# Minibinder interactions with a PadR family regulator

The site on this Actinomycetes PadR family transcriptional regulator poses a mixed chemical problem: charged arginines lie among aromatic rings, prolines and exposed backbone, and a binder has to accommodate them on one surface.

Target sequence: MPDVNLTPHTQTLLRALLGQGVDIGQRSVVLTEGLYGLDLSRRTELPNGTLFPILERLRQAGWVERYWEQDAIAEAEGRPRRRFYRISPKGAVLAPQALAEAGAAAPATSRPGRARPGLAGGTGE

Starting binder, 67 residues in three helices: SARRLVRYVEREGNFFEASDLIEDIEENGGWRKMGFSRREQRELERLYRKYKREALRRAEEAEEEEQ

The two are predicted to dock like this:
Amino acid sequence: MPDVNLTPHTQTLLRALLGQGVDIGQRSVVLTEGLYGLDLSRRTELPNGTLFPILERLRQAGWVERYWEQDAIAEAEGRPRRRFYRISPKGAVLAPQALAEAGAAAPATSRPGRARPGLAGGTGE
Amino acid sequence: SARRLVRYVEREGNFFEASDLIEDIEENGGWRKMGFSRREQRELERLYRKYKREALRRAEEAEEEEQ
């Protein structure tokens, strides 16, 4: 059975961790290096208090991993080390599947047909 | 230095920065080994609790707006 409940907030966080919705050049970086927690909050527009429990649940399920940035980077910037979060190999397989299943359950609001050129009812051309 | 790091967390002001620093300290031998005085420890713990309350309050507001 699914070990992660895909609430809308969880879906938003998983899309960010998969690098969806960012520039193509940044997606590879997101997948390999992950994101600092504050950057996740900025990209998802979710408050830290909403994000942290979801991140912990995803980590406990094995879908997300966390790691410390290298000491040298933090020292060069004069700040504390940051914990980064990235999709795990397990999450990279399961999250897209779960997102697709969740989208199939709720897709009714999008309709592709509105992009019709409209006019010209004129066929005299 | 410990003083500079606590000042950084106070200036930048969010839950993750306070949480990350405290976890780093605890994983690396504790406050004294990492060079933090008792006063600096209390200040960082206060900032952590402040930012945690703010983050939880914002999460509650987000849930109310969702209804």

Nothing was measured in a laboratory; both the structures and the effects of mutations were computed. All mutations were in the binder, and each design was built from and compared with the incumbent, the best design up to that point.

## Helices 1 and 2 at the arginine-rich patch

D20V+A55M ranked far worse than the start. In helix 2, D20 had rested against target W68 and R83 and hydrogen-bonded to the R83 backbone, while A55 in helix 3 met target N48. Valine's side chain cannot form that bond, a plausible cost, although the complex was too uncertain to inspect.

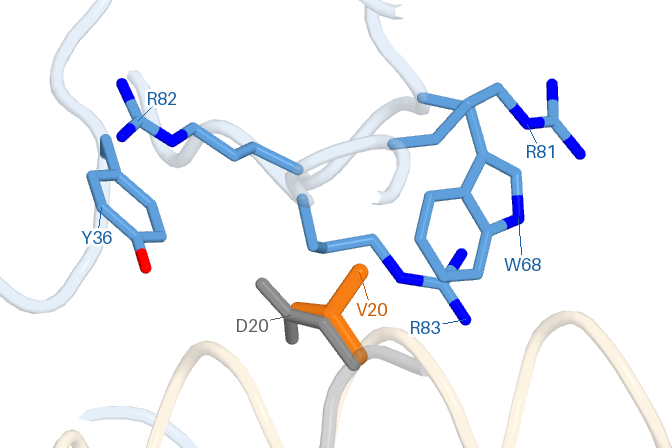
D20V overlaid on the earlier pose near target W68 and R83, with the old side chain gray, the new orange and target residues blue. Throughout, dashed lines are the polar contacts of just the one model drawn; the description keeps to bonds found in a majority of the models.

D20E+I22V was predicted to impair binding. Glutamate kept the charge but lengthened the side chain facing target R83, and I22 had made no lasting target contact. Without a reliable model, a misplaced carboxylate could not be distinguished from altered packing within the binder.

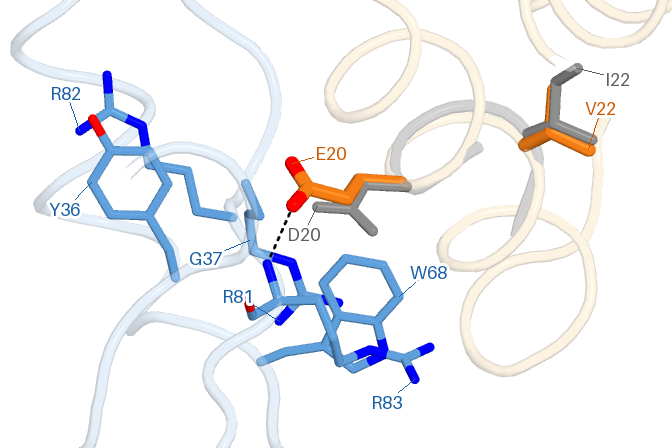
D20E+I22V beside target Y36, W68 and R83.

With Y8I+F15S, the modelled interface deteriorated. Y8 in helix 1 had lain against target R79 and P80 and hydrogen-bonded to R82, while F15 in helix 2 met target F52. Removing both rings probably sacrificed useful packing, though the new arrangement was unresolved.

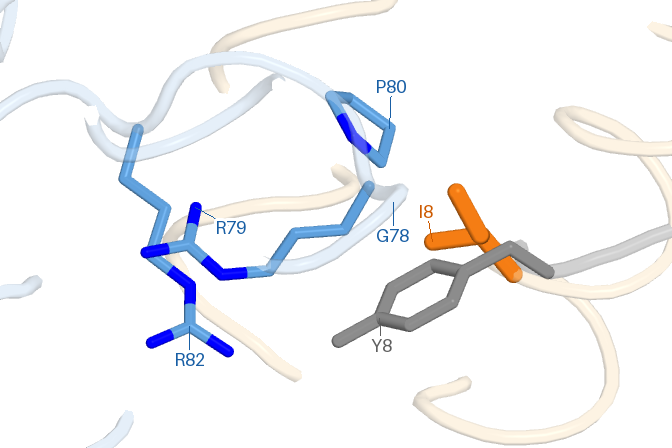
Y8I overlaid on the earlier pose near target R79, P80 and R82.

E17R+D20R was predicted to destabilize the complex severely. The original acids had hydrogen-bonded to target Y36 and the R83 backbone, respectively. The binder could not be placed with confidence, but repulsion from the target's arginines was a likely cause.

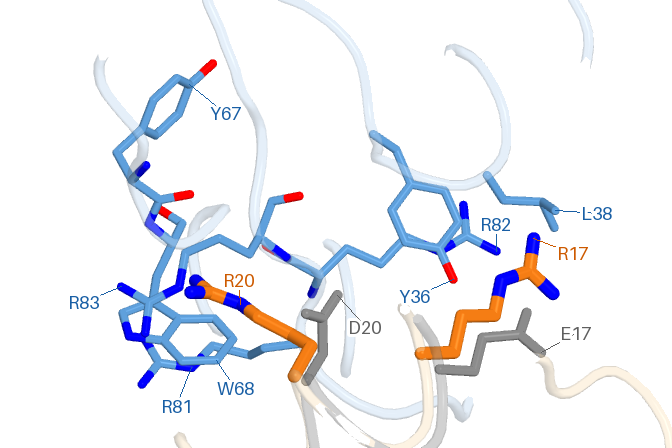
E17R+D20R overlaid on the earlier pose near target Y36, R82 and R83.

## Helix 3 and the target's P80 loop

L5K+R58E was predicted to improve binding and became the incumbent. R58 had only grazed target P47, whereas E58 hydrogen-bonded to the target G49 backbone, near a helix start where acids are often favorable. K5 retained leucine's contact with target P80 but not R79. Binder E17 also lost its bond to target Y36, and binder A59 its contact with target T50. The new backbone bond may have outweighed these losses.

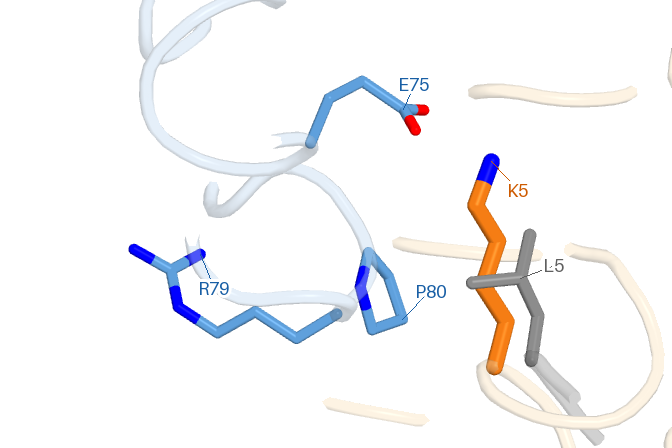
L5K beside target E75, R79 and P80.

The modelled interface deteriorated sharply with V9W+E58G. Glycine removed the carboxylate bonded to target G49 and may have loosened helix 3, while tryptophan added bulk at a helix 1 position lacking a regular target contact. No dependable structure emerged to separate these effects.

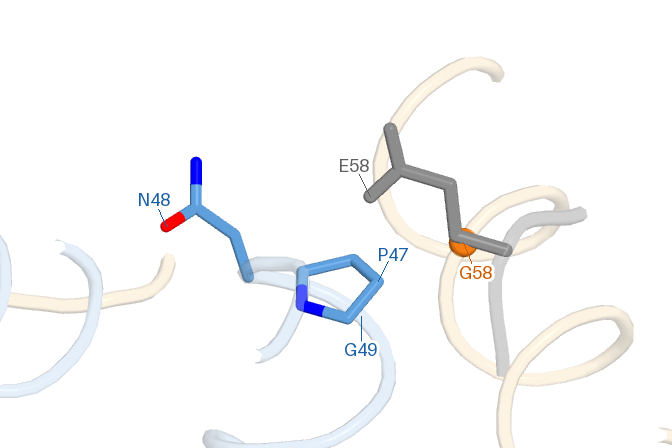
E58G overlaid on the earlier pose near target P47, N48 and G49.

D24L+E66A ranked far worse. D24 had leaned on target W68 and formed a salt bridge with R81; E66, at the end of helix 3, had bonded to the target H9 backbone. The new placement was uncertain, but neither nonpolar replacement could supply those polar interactions.

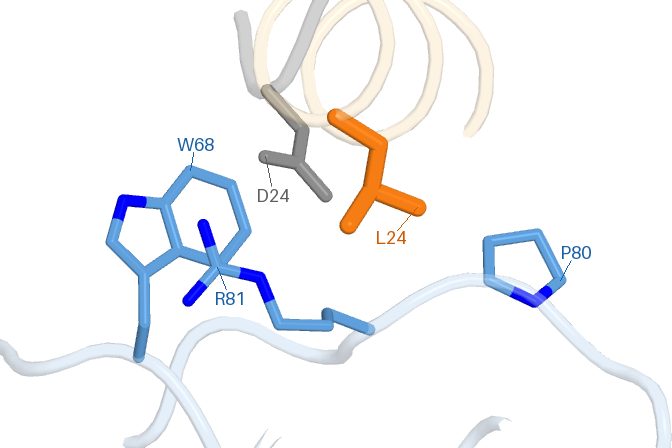
D24L overlaid on the earlier pose near target W68 and R81.

## Helix 2 and its neighbors

D20E+D24Y was predicted to impair binding greatly. E20 kept aspartate's contacts with target W68 and R83. Y24 still touched target W68 and R81, but a neutral hydrogen bond replaced the salt bridge. Lost charge and added bulk may both have mattered, since the contacts changed little for so large a decline.

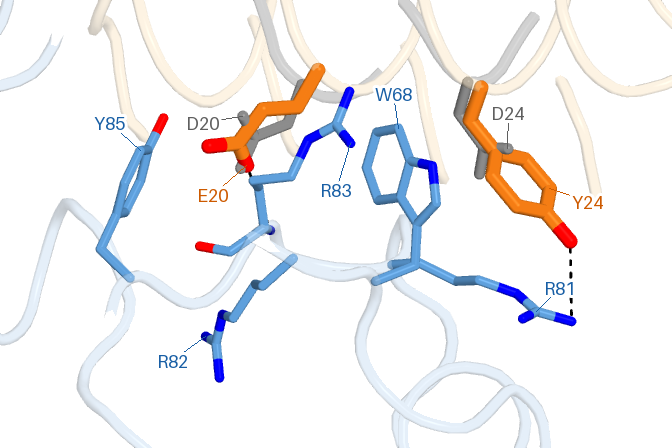
D20E+D24Y beside target W68, R81 and R83.

F16Y+L21W ranked worse than the incumbent. F16 had occupied a pocket lined by target G37, N48, L51, F52 and L55. Tyrosine hydrogen-bonded to target N48 and reached L38 and S41, but left L55, while W21 kept leucine's contact with target P80. Other contacts formed, including a salt bridge from binder E17 to target R82, though binder E27 lost its packing against target W68. The hydroxyl may have suited the pocket poorly, but the contacts gave no clear explanation.

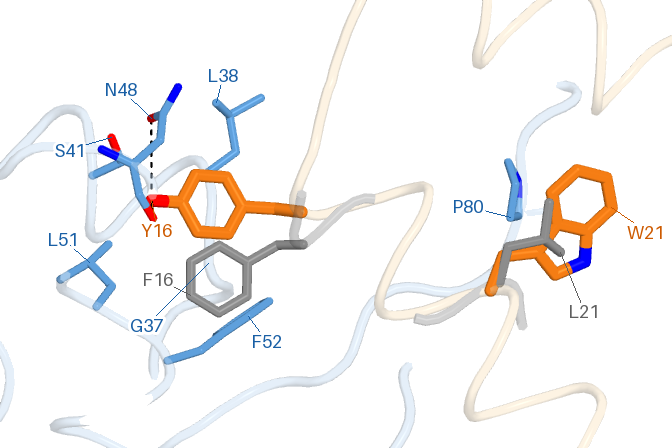
F16Y+L21W beside target L38, N48, F52 and P80.

A large destabilization of the complex was predicted for Y8Q+L21F. Glutamine held none of tyrosine's contacts with target R79, P80 and R82. F21 still met target P80, and binder D24 gained packing against target R81, leaving the loss of Y8 as the likelier cause.

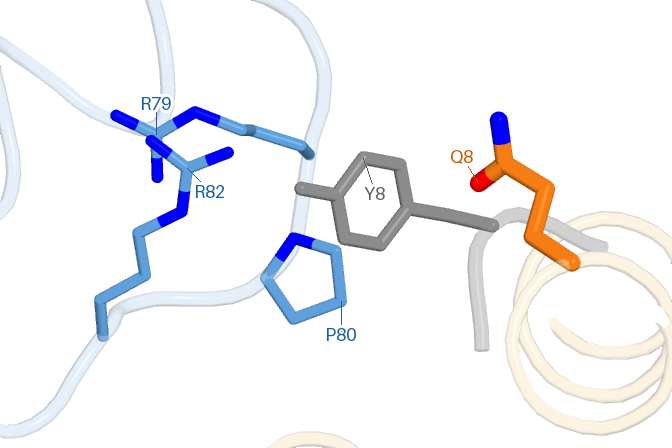
Y8Q beside target R79, P80 and R82.

E17R+D20G ranked far worse. E17 had only brushed target Y36, L38 and R82 in the incumbent, whereas D20 had bonded to the target R83 backbone. Deleting that side chain and adding positive charge probably both hurt, although the model was too uncertain to show it.

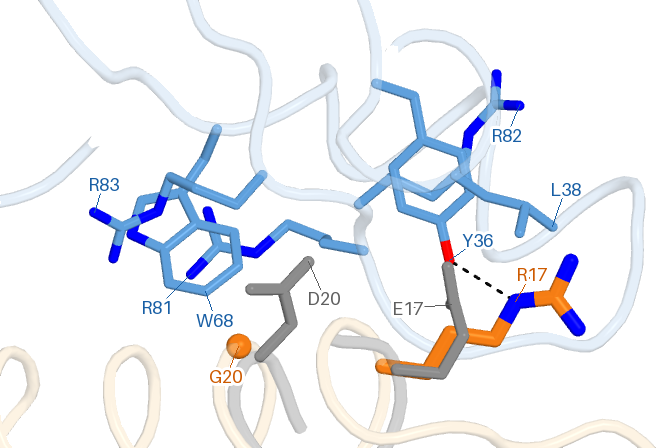
E17R+D20G beside target Y36, R82 and R83.

K5L+N14D left predicted binding essentially unchanged and was not carried forward. Leucine regained target R79, D14 in the loop before helix 2 kept asparagine's hydrogen bond to target N48, and binder E17 gained a salt bridge to target R82. This hinted that R58E had driven the earlier gain, although N14D could have masked an effect of the reversion.

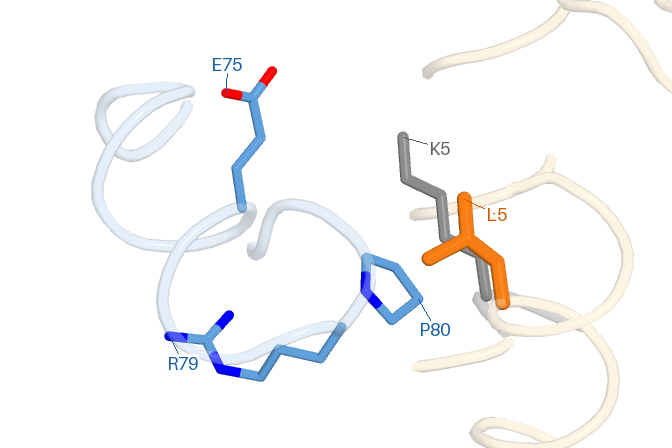
K5L beside target E75, R79 and P80.

With F15Y+D24A, the modelled interface deteriorated greatly. Alanine removed the acid paired with target R81, and tyrosine added a hydroxyl to the ring that had met target F52. The geometry was unresolved, but the decline matched those of earlier designs lacking D24.

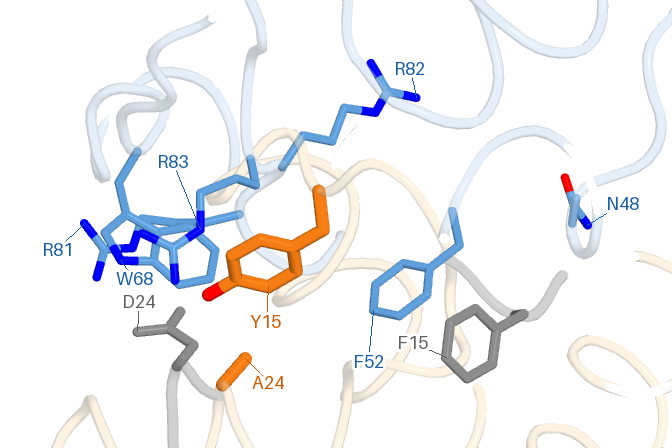
F15Y+D24A overlaid on the earlier pose near target F52, W68 and R81.

D24P+A55V was predicted to destabilize the complex markedly. Proline gave up the charge facing target R81 and could also have distorted helix 2. A55 had only skimmed target G49, making it the weaker suspect, though no trustworthy structure was obtained.

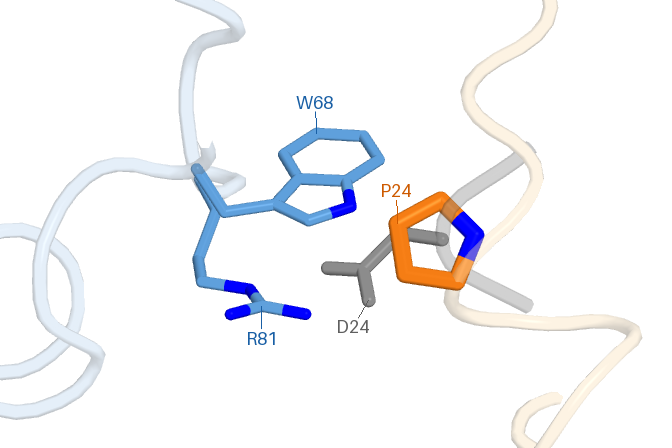
D24P overlaid on the earlier pose near target W68 and R81.

N14Y+N28Y ranked far worse. N14 had hydrogen-bonded to target N48, and N28, late in helix 2, had made marginal contact with target R81. Large rings may have fitted poorly at these edges, but the uncertain model left the cause open.

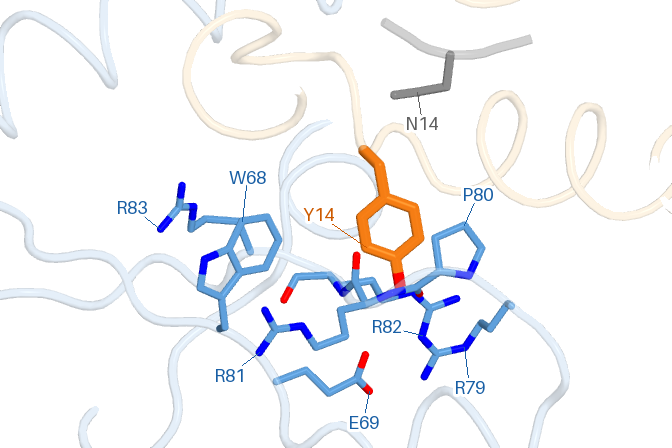
N14Y overlaid on the earlier pose, with target W68, P80 and R81 drawn.

## The target's F52 pocket and N-terminal helix

S19I+I25V ranked better and became the incumbent. Neither helix 2 position had consistently touched the target, and V25 still did not. I19 just reached target F52, and binder D24 gained packing against target R81. A nonpolar neighbor plausibly suited the F52 ring, though such small contact changes explained the gain only partly.

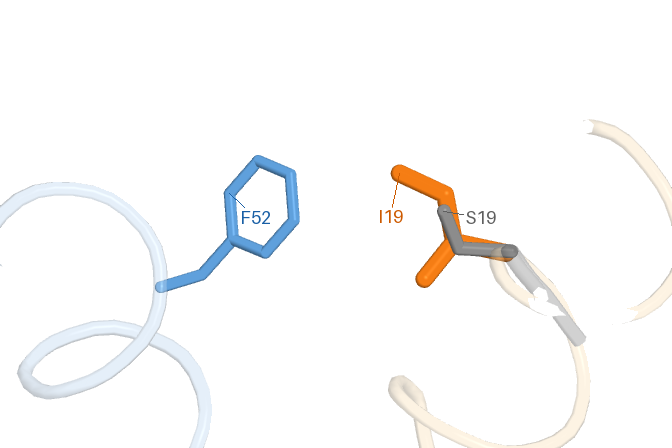
S19I beside target F52.

F16M+A62T was predicted to stabilize the complex, and both mutations were kept. M16 retained target G37, N48, F52 and L55, exchanged L51 for Y85, and hydrogen-bonded to N48 through its own backbone. In helix 3, T62 turned alanine's glancing contacts with target H9 and T50 into close packing and a hydrogen bond to T50. Binder N14 also settled against target N48, and binder E17 against target L38, bonding to its backbone. Methionine's flexibility and threonine's hydroxyl may each have helped.

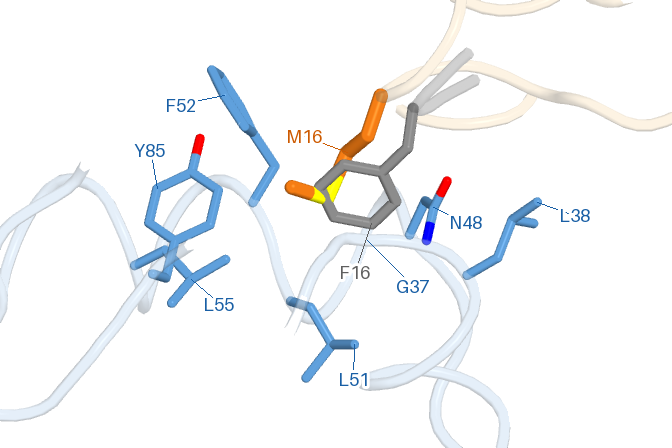
F16M beside target N48, F52, L55 and Y85.

K5R+E66R was predicted to impair binding severely. R5 met target P80 as lysine had. E66 had nestled against target T7, P8 and H9, bonding to T7 and the H9 backbone, but R66 scarcely reached T7. Binder N14 and M16 also lost contacts with target N48, despite gains elsewhere such as a salt bridge from binder E12 to target R42. Charge reversal beside the positive end of a target helix was the likeliest explanation.

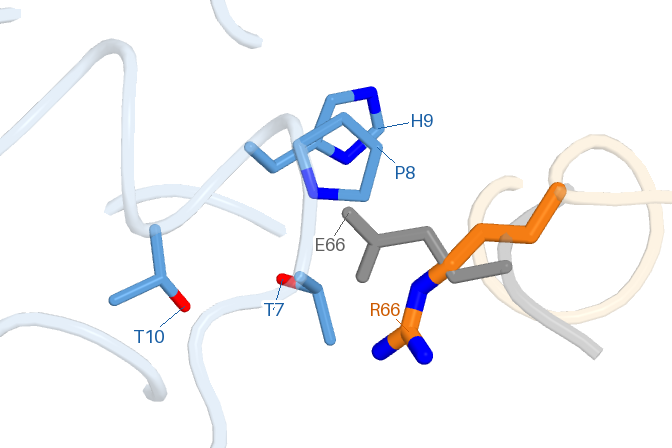
E66R beside target T7, P8, H9 and T10.

## The whole interface

The best design carried L5K+F16M+S19I+I25V+R58E+A62T. It ranked far better than the start, and its interface was predicted with confidence.

Final sequence: SARRKVRYVEREGNFMEAIDLIEDVEENGGWRKMGFSRREQRELERLYRKYKREALREAEETEEEEQ

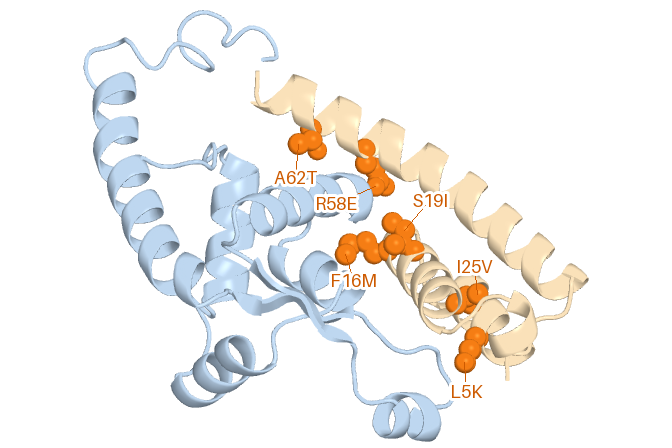
The final complex, with the target pale blue, the binder pale orange and side chains that differ from the start as orange spheres.

The predictions favored an acidic face on binder helix 2, with D20, E23, D24 and E27 around target W68, R66, R81 and R83. Aspartate appeared best at positions 20 and 24, as every design replacing either ranked worse, including those with D20E. Helix 3 was best served by hydrogen-bonding side chains near target helix starts: E58 at target G49, T62 at target T50, and E66 at target T7 and H9.

The favored packing came from an aromatic Y8 against target R79 and P80, nonpolar F15 and I19 against target F52, and a flexible, nonpolar M16 in the adjoining pocket. The predictions argued against arginine at binder positions 17, 20 and 66, glycine or proline at helical contact positions, and extra aromatic bulk at the edges. Because mutations came in pairs, each single-position preference remained an inference.